# Editing an antibody Fv against ribosomal protein bL21

The target was large ribosomal subunit protein bL21 from Candidatus Levybacteria, possibly a single domain of it.

Target sequence: MEYAVVKLGGRQYKVSMGSIIEIDRISIKKDEEVILDDVLLWVSDGQVKIGKPILPNIKIKAKVIDHIKGDKIKVAKFKSKVRYRRAMGFRPLFTKLEIKKIEISPSDVKSIKSKKPLAKTK

Starting heavy (HC) and light (LC) variable domains, each numbered sequentially: VH: QVQLVESGPGLVQPSQSLSITCTVSGFSGTDYEDHWVRQSPGKGLEWLGVIWKDGITAYNAAFISRLSITKDNSKSQVFFKMNSLQPNDTAVYYCDRRDRFNPGEDYWGQGTLVTVSA VL: DVLMTQSPLSLPVSLGDQASISCRSSQTLLNLYGNIKLEWYLQKPGQSPKLLIYKVSNRAYGVPDRFSGSGSGTDFTLKISRVEAEDLGVYYCFQDLLNPYTFGGGTKLEIK

Computed backbone of the complex, before any changes:
């Protein structure tokens, strides 16, 4: 069992090979491939790798399979309840991505353990 | 102001190991990647591998069996080691630091020529 | 591996000419946020490579505006609007998205 957690637009998504996720609309055409590179966590068969905050050696290949509009949502109203609700109708825009592959660049585990890695970021 | 300096052996006998030290000074960024690249007449520029600030590495698969990149943050040094050199490993070897948050800031050392005798 | 194919291999010019250099990648270089991880470098004789352009079209610090990059999909172009003597050398495209990161074979810009 292999999965990763990616950060996309302020949200986190748990993904595996073959997952379909819905993210905020992006301007990439249907059927094009894209790379997800903000990987926070990777888990496979008892191995866990945690980013600090990102695992830069892990890339996820995905394919844009559709662009959709979500369900209409009501916007909070303060002025006119009936007219404002109709004027403020909104359908969020999403893109469906199919996860094609989780790739881990080859690494030397020994190089991770040079004396004391610095774990802070400013 | 940022300066990278490669220090290596110059001449290496076949089957021996190559060790190069990249010393970094003047860098003020908060996150970075240190890449190793070589240049030879026959193969041009070849990316060999990278070490990130947190010590994670990634290697070109063609070199992973004989390549190790490590570092010592207290000395601002990155270490490149490659085993089992052959004459076709003759090249100029570069270290290259990239600022992760300022992608237009990319700093290269002067390179060090490594010659593997025939 | 992502193959980066440059053309031409040699580009003779007169000073003041426009120059155009092509690079083609064998795979997409596009990440999720619409960034295309394609860079251009200039290597002058006796020097290390120096970054000119990142993310297809962004000039690195200190690079004159006579350098411009463009492209989409897998086809990319570097243009120099008016070649100066300091622009002579070898230009490389480079992708830093997919391991192994790869350079193009180079385009030598030289005086006719």
């Amino acid at each position: 069992m292999e999965y990763a957690v990616v950060k996309l637009g302020g949200r986190q998504y748990k993904v595996s090979m073959g997952s379909i996720i819905e993210i905020d609309r992006i301007s990439i055409k249907k059927d094009e491939e894209v790379i997800l590179d903000d990987v926070l966590l990777w888990v496979s068969d008892g191995q866990v790798k945690i980013g600090k905050p990102i695992l830069p050696n892990i890339k996820i290949k995905a394919k844009v399979i559709d662009h959709i509009k979500g369900d209409k949502i009501k916007v909070a109203k303060f002025k006119s309840k009936v007219r404002y609700r109709r004027a403020m109708g909104f359908r969020p825009l999403f893109t469906k991505l199919e996860i094609k592959k989780i790739e881990i660049s080859p690494s030397d585990v020994k190089s991770i353990k040079s004396k004391k890695p610095l774990a802070k970021t400013k | 102001q940022v300066q990278l300096v490669e220090s290596g052996p110059g001449l290496v006998q076949p089957s021996q190991s190559l060790s190069i030290t990249c010393t970094v000074s003047g860098f003020s960024g908060t996150d970075y990647e240190d890449h190793w690249v070589r240049q030879s007449p026959g193969k041009g520029l070849e990316w060999l591998g990278v070490i990130w600030k947190d010590g994670i590495t990634a290697y070109n698969a063609a070199f992973i069996s004989r390549l190790s990149i490590t570092k010592d943050n207290s000395k601002s040094q990155v270490f490149f080691k490659m085993n089992s050199l052959q004459p076709n490993d003759t090249a100029v070897y570069y270290c290259d630091r990239r600022d992760r948050f300022n992608p237009g800031e990319d700093y290269w050392g002067q390179g060090t020529l490594v010659t593997v005798s025939a | 591996d992502v193959l980066m194919t440059q053309s031409p291999l040699s580009l003779p010019v007169s000073l003041g000419d426009q120059a155009s250099i092509s690079c083609r990648s064998s795979q997409t270089l596009l990440n999720l946020y619409g960034n295309i991880k394609l860079e251009w470098y200039l290597q002058k004789p006796g020097q290390s490579p120096k970054l000119l352009i990142y993310k297809v079209s962004n000039r690195a610090y200190g690079v004159p505006d006579r350098f411009s990059g463009s492209g989409s999909g897998t086809d990319f172009t570097l243009k120099i609007s008016r070649v100066e003597a300091e622009d002579l050398g070898v230009y490389y495209c480079f992708q830093d998205l997919l391991n192994p990161y790869t350079f193009g074979g180079g385009t030598k810009l030289e005086i006719k």

Every structure and effect described here was predicted, and none was measured.

## 1. LC L32I

LC L32I was predicted to stabilize the complex, and this mutant became the incumbent. In CDR-L1, the leucine had packed against target L8, I23 and L36 while its backbone hydrogen-bonded to target I35. Isoleucine kept all of this and also reached target V34 and L97, suggesting that its branching better suited this hydrophobic patch. Elsewhere, HC T57 gained a hydrogen bond to target D108.

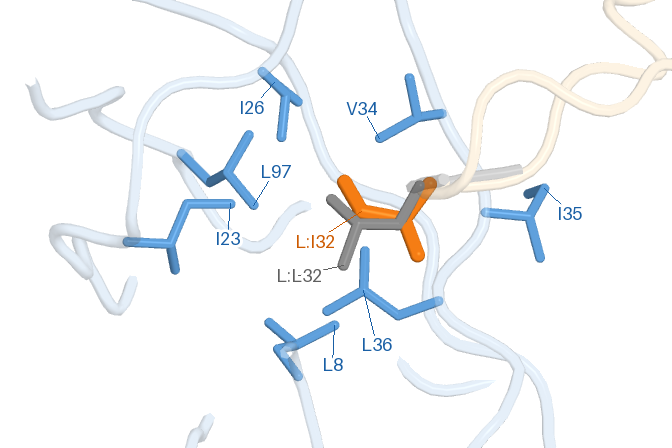
LC L32I is shown with target L8, I23, V34, I35, L36 and L97, with the old side chain gray, the new one orange and the target blue. Throughout, dashed lines are the polar contacts of just the one model drawn; only those that persist from model to model count as bonds in the text.

## 2. HC R100G

HC R100G was predicted to destabilize the complex severely. The CDR-H3 arginine had made no lasting target contact, yet with glycine the binder could not be placed reliably. Lost contacts could not explain this, though glycine may have loosened the loop.

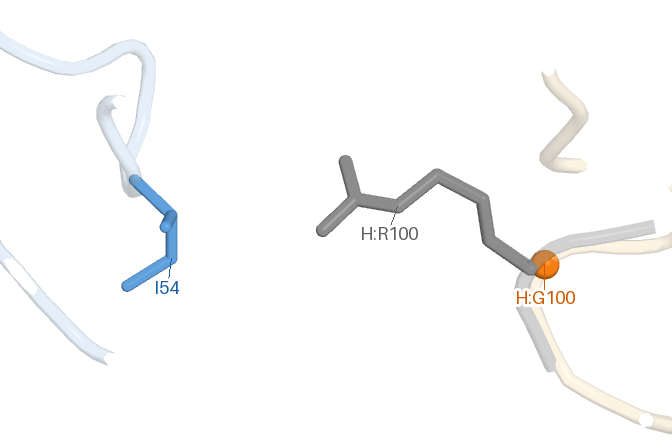
HC R100G is shown near target I54.

## 3. LC N31S

With LC N31S, predicted stability was essentially unchanged, and the incumbent stayed. The asparagine's hydrogen bond to target D37 gave way to one from serine to the backbone of target I35. Nearby, LC Y33 traded target D38 for L8 and G9, and LC I32 lost target V34. These gains and losses apparently balanced.

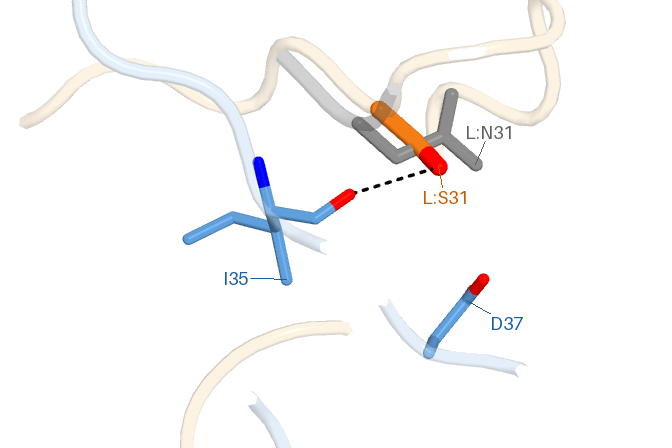
LC N31S is shown with target I35 and D37.

## 4. HC R100K

HC R100K made no appreciable difference to predicted stability and was not kept. Like arginine, lysine formed no persistent target contact. Set beside the glycine mutant, this suggested that length or positive charge mattered here indirectly.

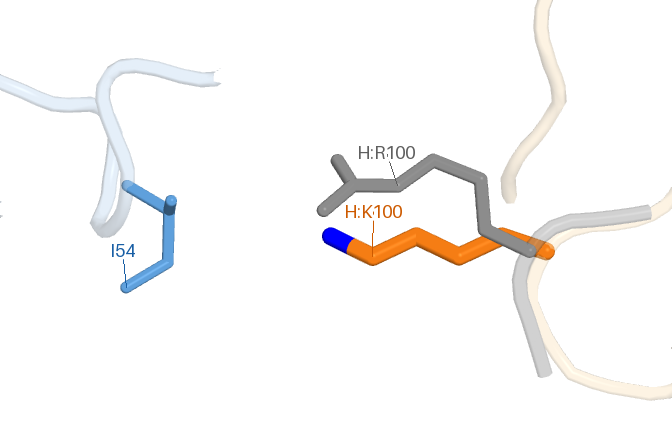
HC R100K is shown near target I54.

## 5. LC L97I

The mutant carrying LC L97I was predicted to form a more stable complex and replaced the incumbent. Both leucine and isoleucine at this CDR-L3 position rested against target I35, so the contacts did not explain the gain. The β-branched side chain may have fitted more snugly or steadied the loop.

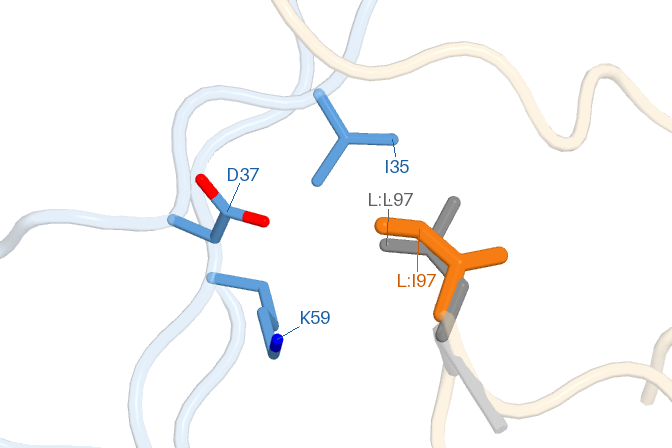
LC L97I is shown with target I35, D37 and K59.

## 6. LC G34L

A large predicted destabilization followed LC G34L. The glycine had only grazed target I28, whereas leucine packed against it. However, LC L30 lost target V34 and LC I32 lost target L97. The extra bulk, or the loss of glycine's backbone freedom, probably unseated CDR-L1 from its hydrophobic patch.

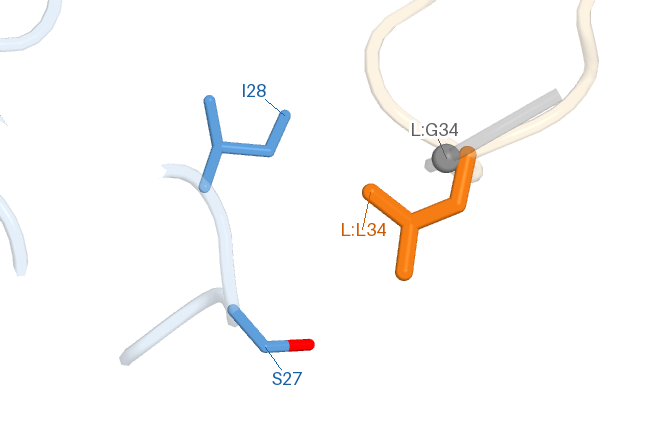
LC G34L is shown with target S27 and I28.

## 7. LC Y33L

LC Y33L left the modelled complex about as stable as the incumbent, which was retained. The tyrosine had hydrogen-bonded to the backbone of target K7, and had both bonded to and leaned on target D38. Leucine held no lasting contact, while LC T28 gained packing on target I35. The tyrosine's interactions thus seemed dispensable or easily offset.

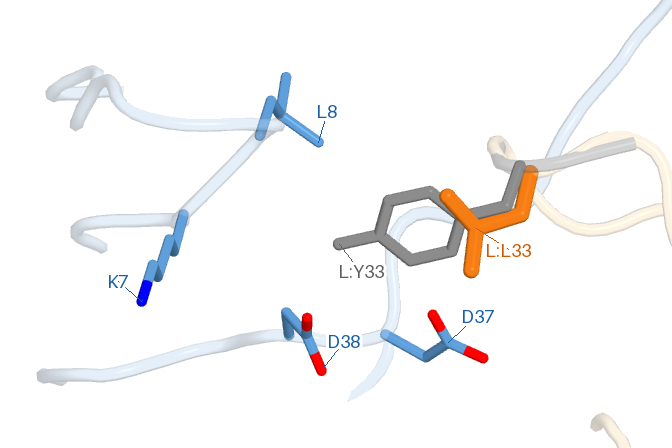
LC Y33L is shown with target K7, L8, D37 and D38.

## 8. LC L30F

LC L30F was predicted to destabilize the complex. Phenylalanine preserved the leucine's packing on target I28 and V34 and its backbone bond to target I35, and added target E32. But LC Q27 lost its hydrogen bond to target K61, and LC T28 lost both its packing and its hydrogen bond at target E33. The larger ring likely displaced the start of CDR-L1.

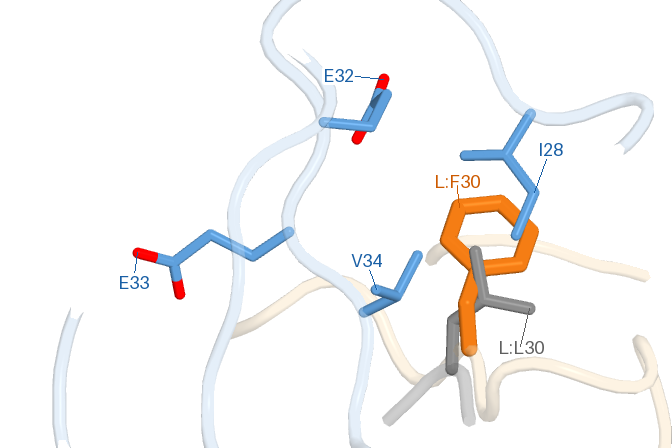
LC L30F is shown with target I28, E32, E33 and V34.

## 9. HC D54G

Predicted stability hardly moved with HC D54G, and the edit was dropped. This CDR-H2 aspartate had only brushed target K52, and glycine made no consistent contact. Despite their opposite charges, the aspartate and lysine appeared to contribute little.

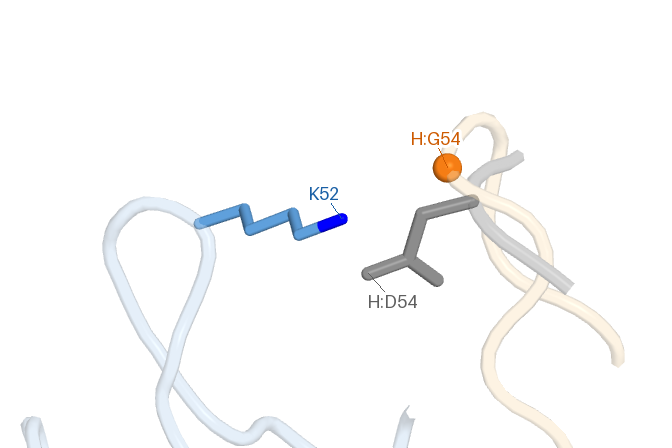
HC D54G is shown with target K52.

## 10. LC N99G and LC P100I

Together, LC N99G and LC P100I were predicted to stabilize the complex, giving a new incumbent. The asparagine had packed against and hydrogen-bonded to target S105, whereas glycine merely skimmed target K59. The proline had lacked any regular contact, and isoleucine lightly touched target S105.

The heavy chain's contacts also changed. HC A58 settled against target S105 and HC I64 gained target D108 and I112, while HC T57 and Y59 lost interactions with target D108. A reshaped CDR-L3 may have let this end of the target sit better on the heavy chain, but neither edit could be credited alone.

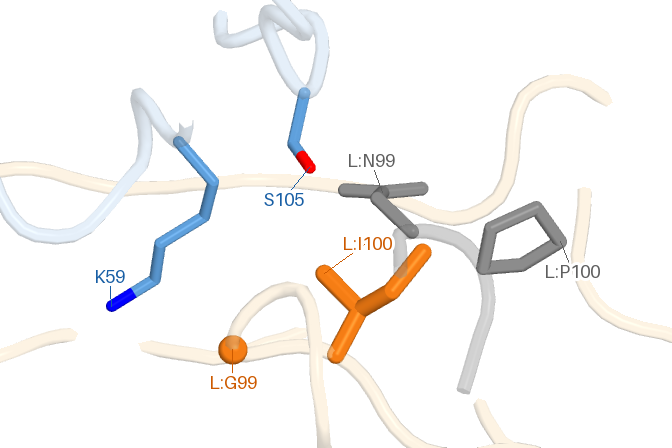
LC N99G and LC P100I are shown with target K59 and S105, with the old binder laid onto the new pose.

## 11. HC D106N

HC D106N was predicted to be neutral, so the incumbent stood. Neither residue at this CDR-H3 position engaged the target steadily. Removing the negative charge may have freed HC R100, which formed a salt bridge with target D38, but to no evident benefit.

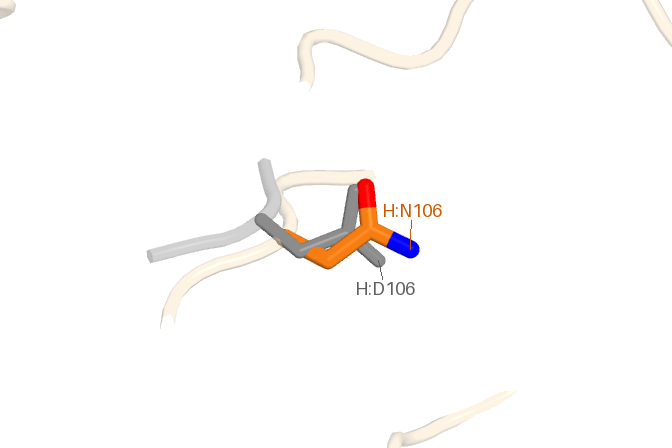
HC D106N is shown with no target residue close enough to draw.

## 12. LC I97P and LC L98Y

The pairing of LC I97P with LC L98Y was predicted to destabilize the complex strongly. Proline kept only a faint touch on target I35, where isoleucine had packed. Tyrosine retained the leucine's contact with target I35 but exchanged target K59 and E103 for K61. The binder shifted, parting HC A58 from target S105 and LC T28 from target E33. Proline's constrained backbone, tyrosine's bulk or both could have been responsible.

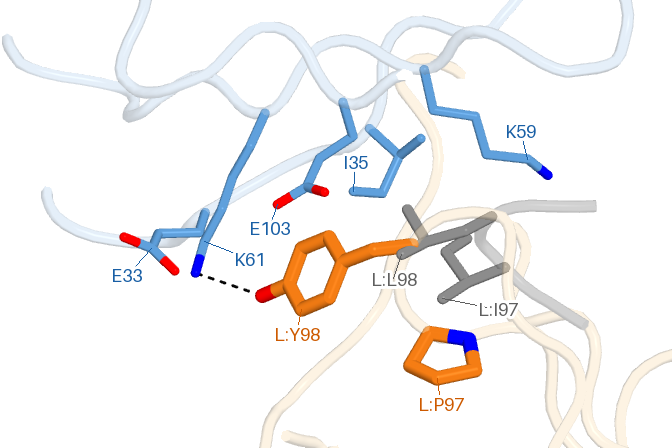
LC I97P and LC L98Y are shown with target E33, I35, K59, K61 and E103.

## 13. HC D31S

No real change in predicted stability came from HC D31S, which was not carried forward. Neither aspartate nor serine maintained a target contact, consistent with this CDR-H1 position lying outside the interface.

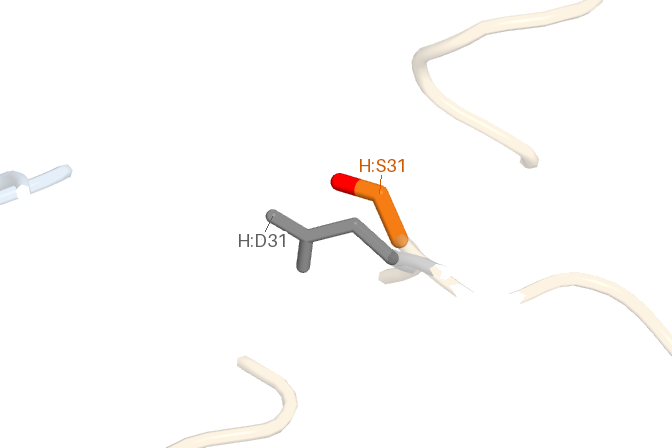
HC D31S is shown with no target residue close enough to draw.

## 14. LC I32R

LC I32R was predicted to destabilize the complex drastically. The isoleucine had nestled among target L8, I23, I26, V34 and L36, with its backbone bonded to target I35. With arginine, no trustworthy binding arrangement emerged. A long, charged side chain was probably incompatible with this nonpolar pocket.

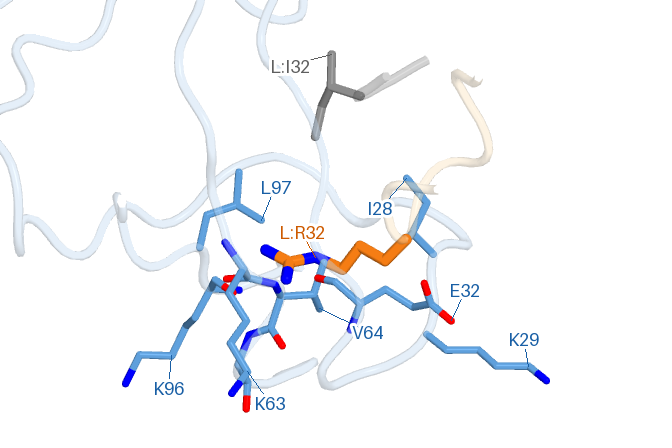
LC I32R, laid onto the earlier design's pose, is shown with target I28, K29, E32, V64, I65 and L97.

## 15. HC R100F

For HC R100F, the prediction was a much less stable complex. In the incumbent, arginine just grazed target I54 and P56, and phenylalanine found no lasting partner. HC A58 lost target S105 and HC I64 lost target D108 and I112, while HC T57 gained hydrogen bonds to target S107 and HC Y59 regained target D108. Since lysine was tolerated but glycine and phenylalanine were not, a flexible, positive side chain may have supported the loop or its placement.

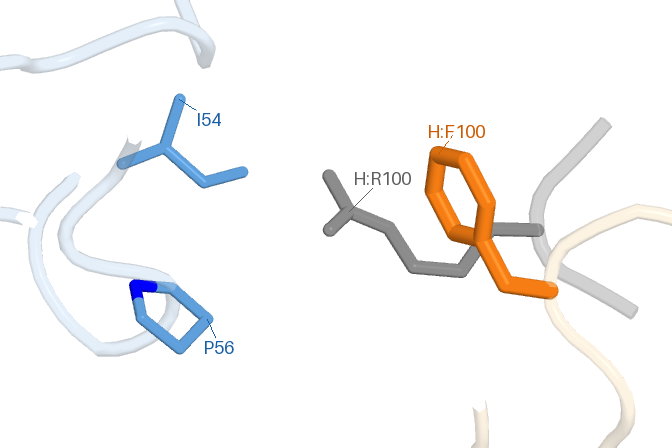
HC R100F is shown with target I54 and P56.

## The resulting design

The best design was mutant 10, carrying LC L32I, L97I, N99G and P100I on an unchanged heavy chain. Its complex was modelled with confidence and predicted to be far more stable than the starting one.

Final sequences: VH: QVQLVESGPGLVQPSQSLSITCTVSGFSGTDYEDHWVRQSPGKGLEWLGVIWKDGITAYNAAFISRLSITKDNSKSQVFFKMNSLQPNDTAVYYCDRRDRFNPGEDYWGQGTLVTVSA VL: DVLMTQSPLSLPVSLGDQASISCRSSQTLLNIYGNIKLEWYLQKPGQSPKLLIYKVSNRAYGVPDRFSGSGSGTDFTLKISRVEAEDLGVYYCFQDILGIYTFGGGTKLEIK

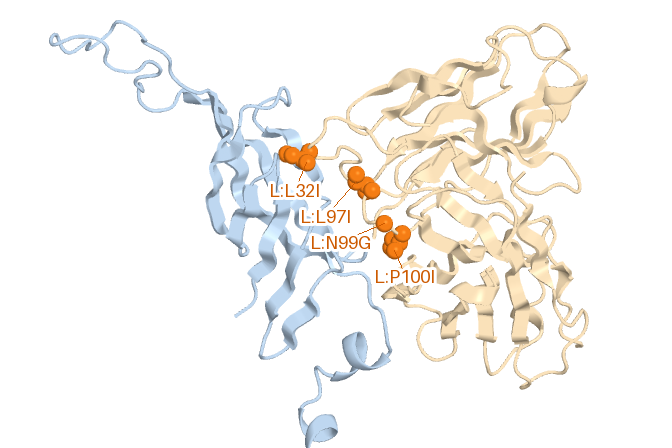
The whole final complex is shown with the target pale blue, the binder pale orange and the side chains that differ from the start as orange spheres.

## What this target wants from a binder

The predictions favored aliphatic side chains against the target's strands around I35. Isoleucine did best at LC 32, in the pocket of target L8, I23, I26, V34 and L36, and leucine beat phenylalanine at LC 30. Both positions also made backbone hydrogen bonds to target I35, whose side chain was covered by LC I97 and L98. At the edge, polar LC Q27 and T28 bonded to target K61 and E33, while LC 31 and 33 each tolerated a substitution.

On the heavy chain, W52 and I56 lay against target P56 and N57, and A58, Y59 and I64 held the stretch from target S105 to I112, though none was varied. The predictions also favored LC G99 with I100 as a pair, and arginine or lysine at HC 100.

They argued against arginine at LC 32, added bulk at LC 30 or 34, LC P97 combined with Y98, and glycine or phenylalanine at HC 100. Removing the negative charge at HC 31, 54 or 106 offered no predicted gain.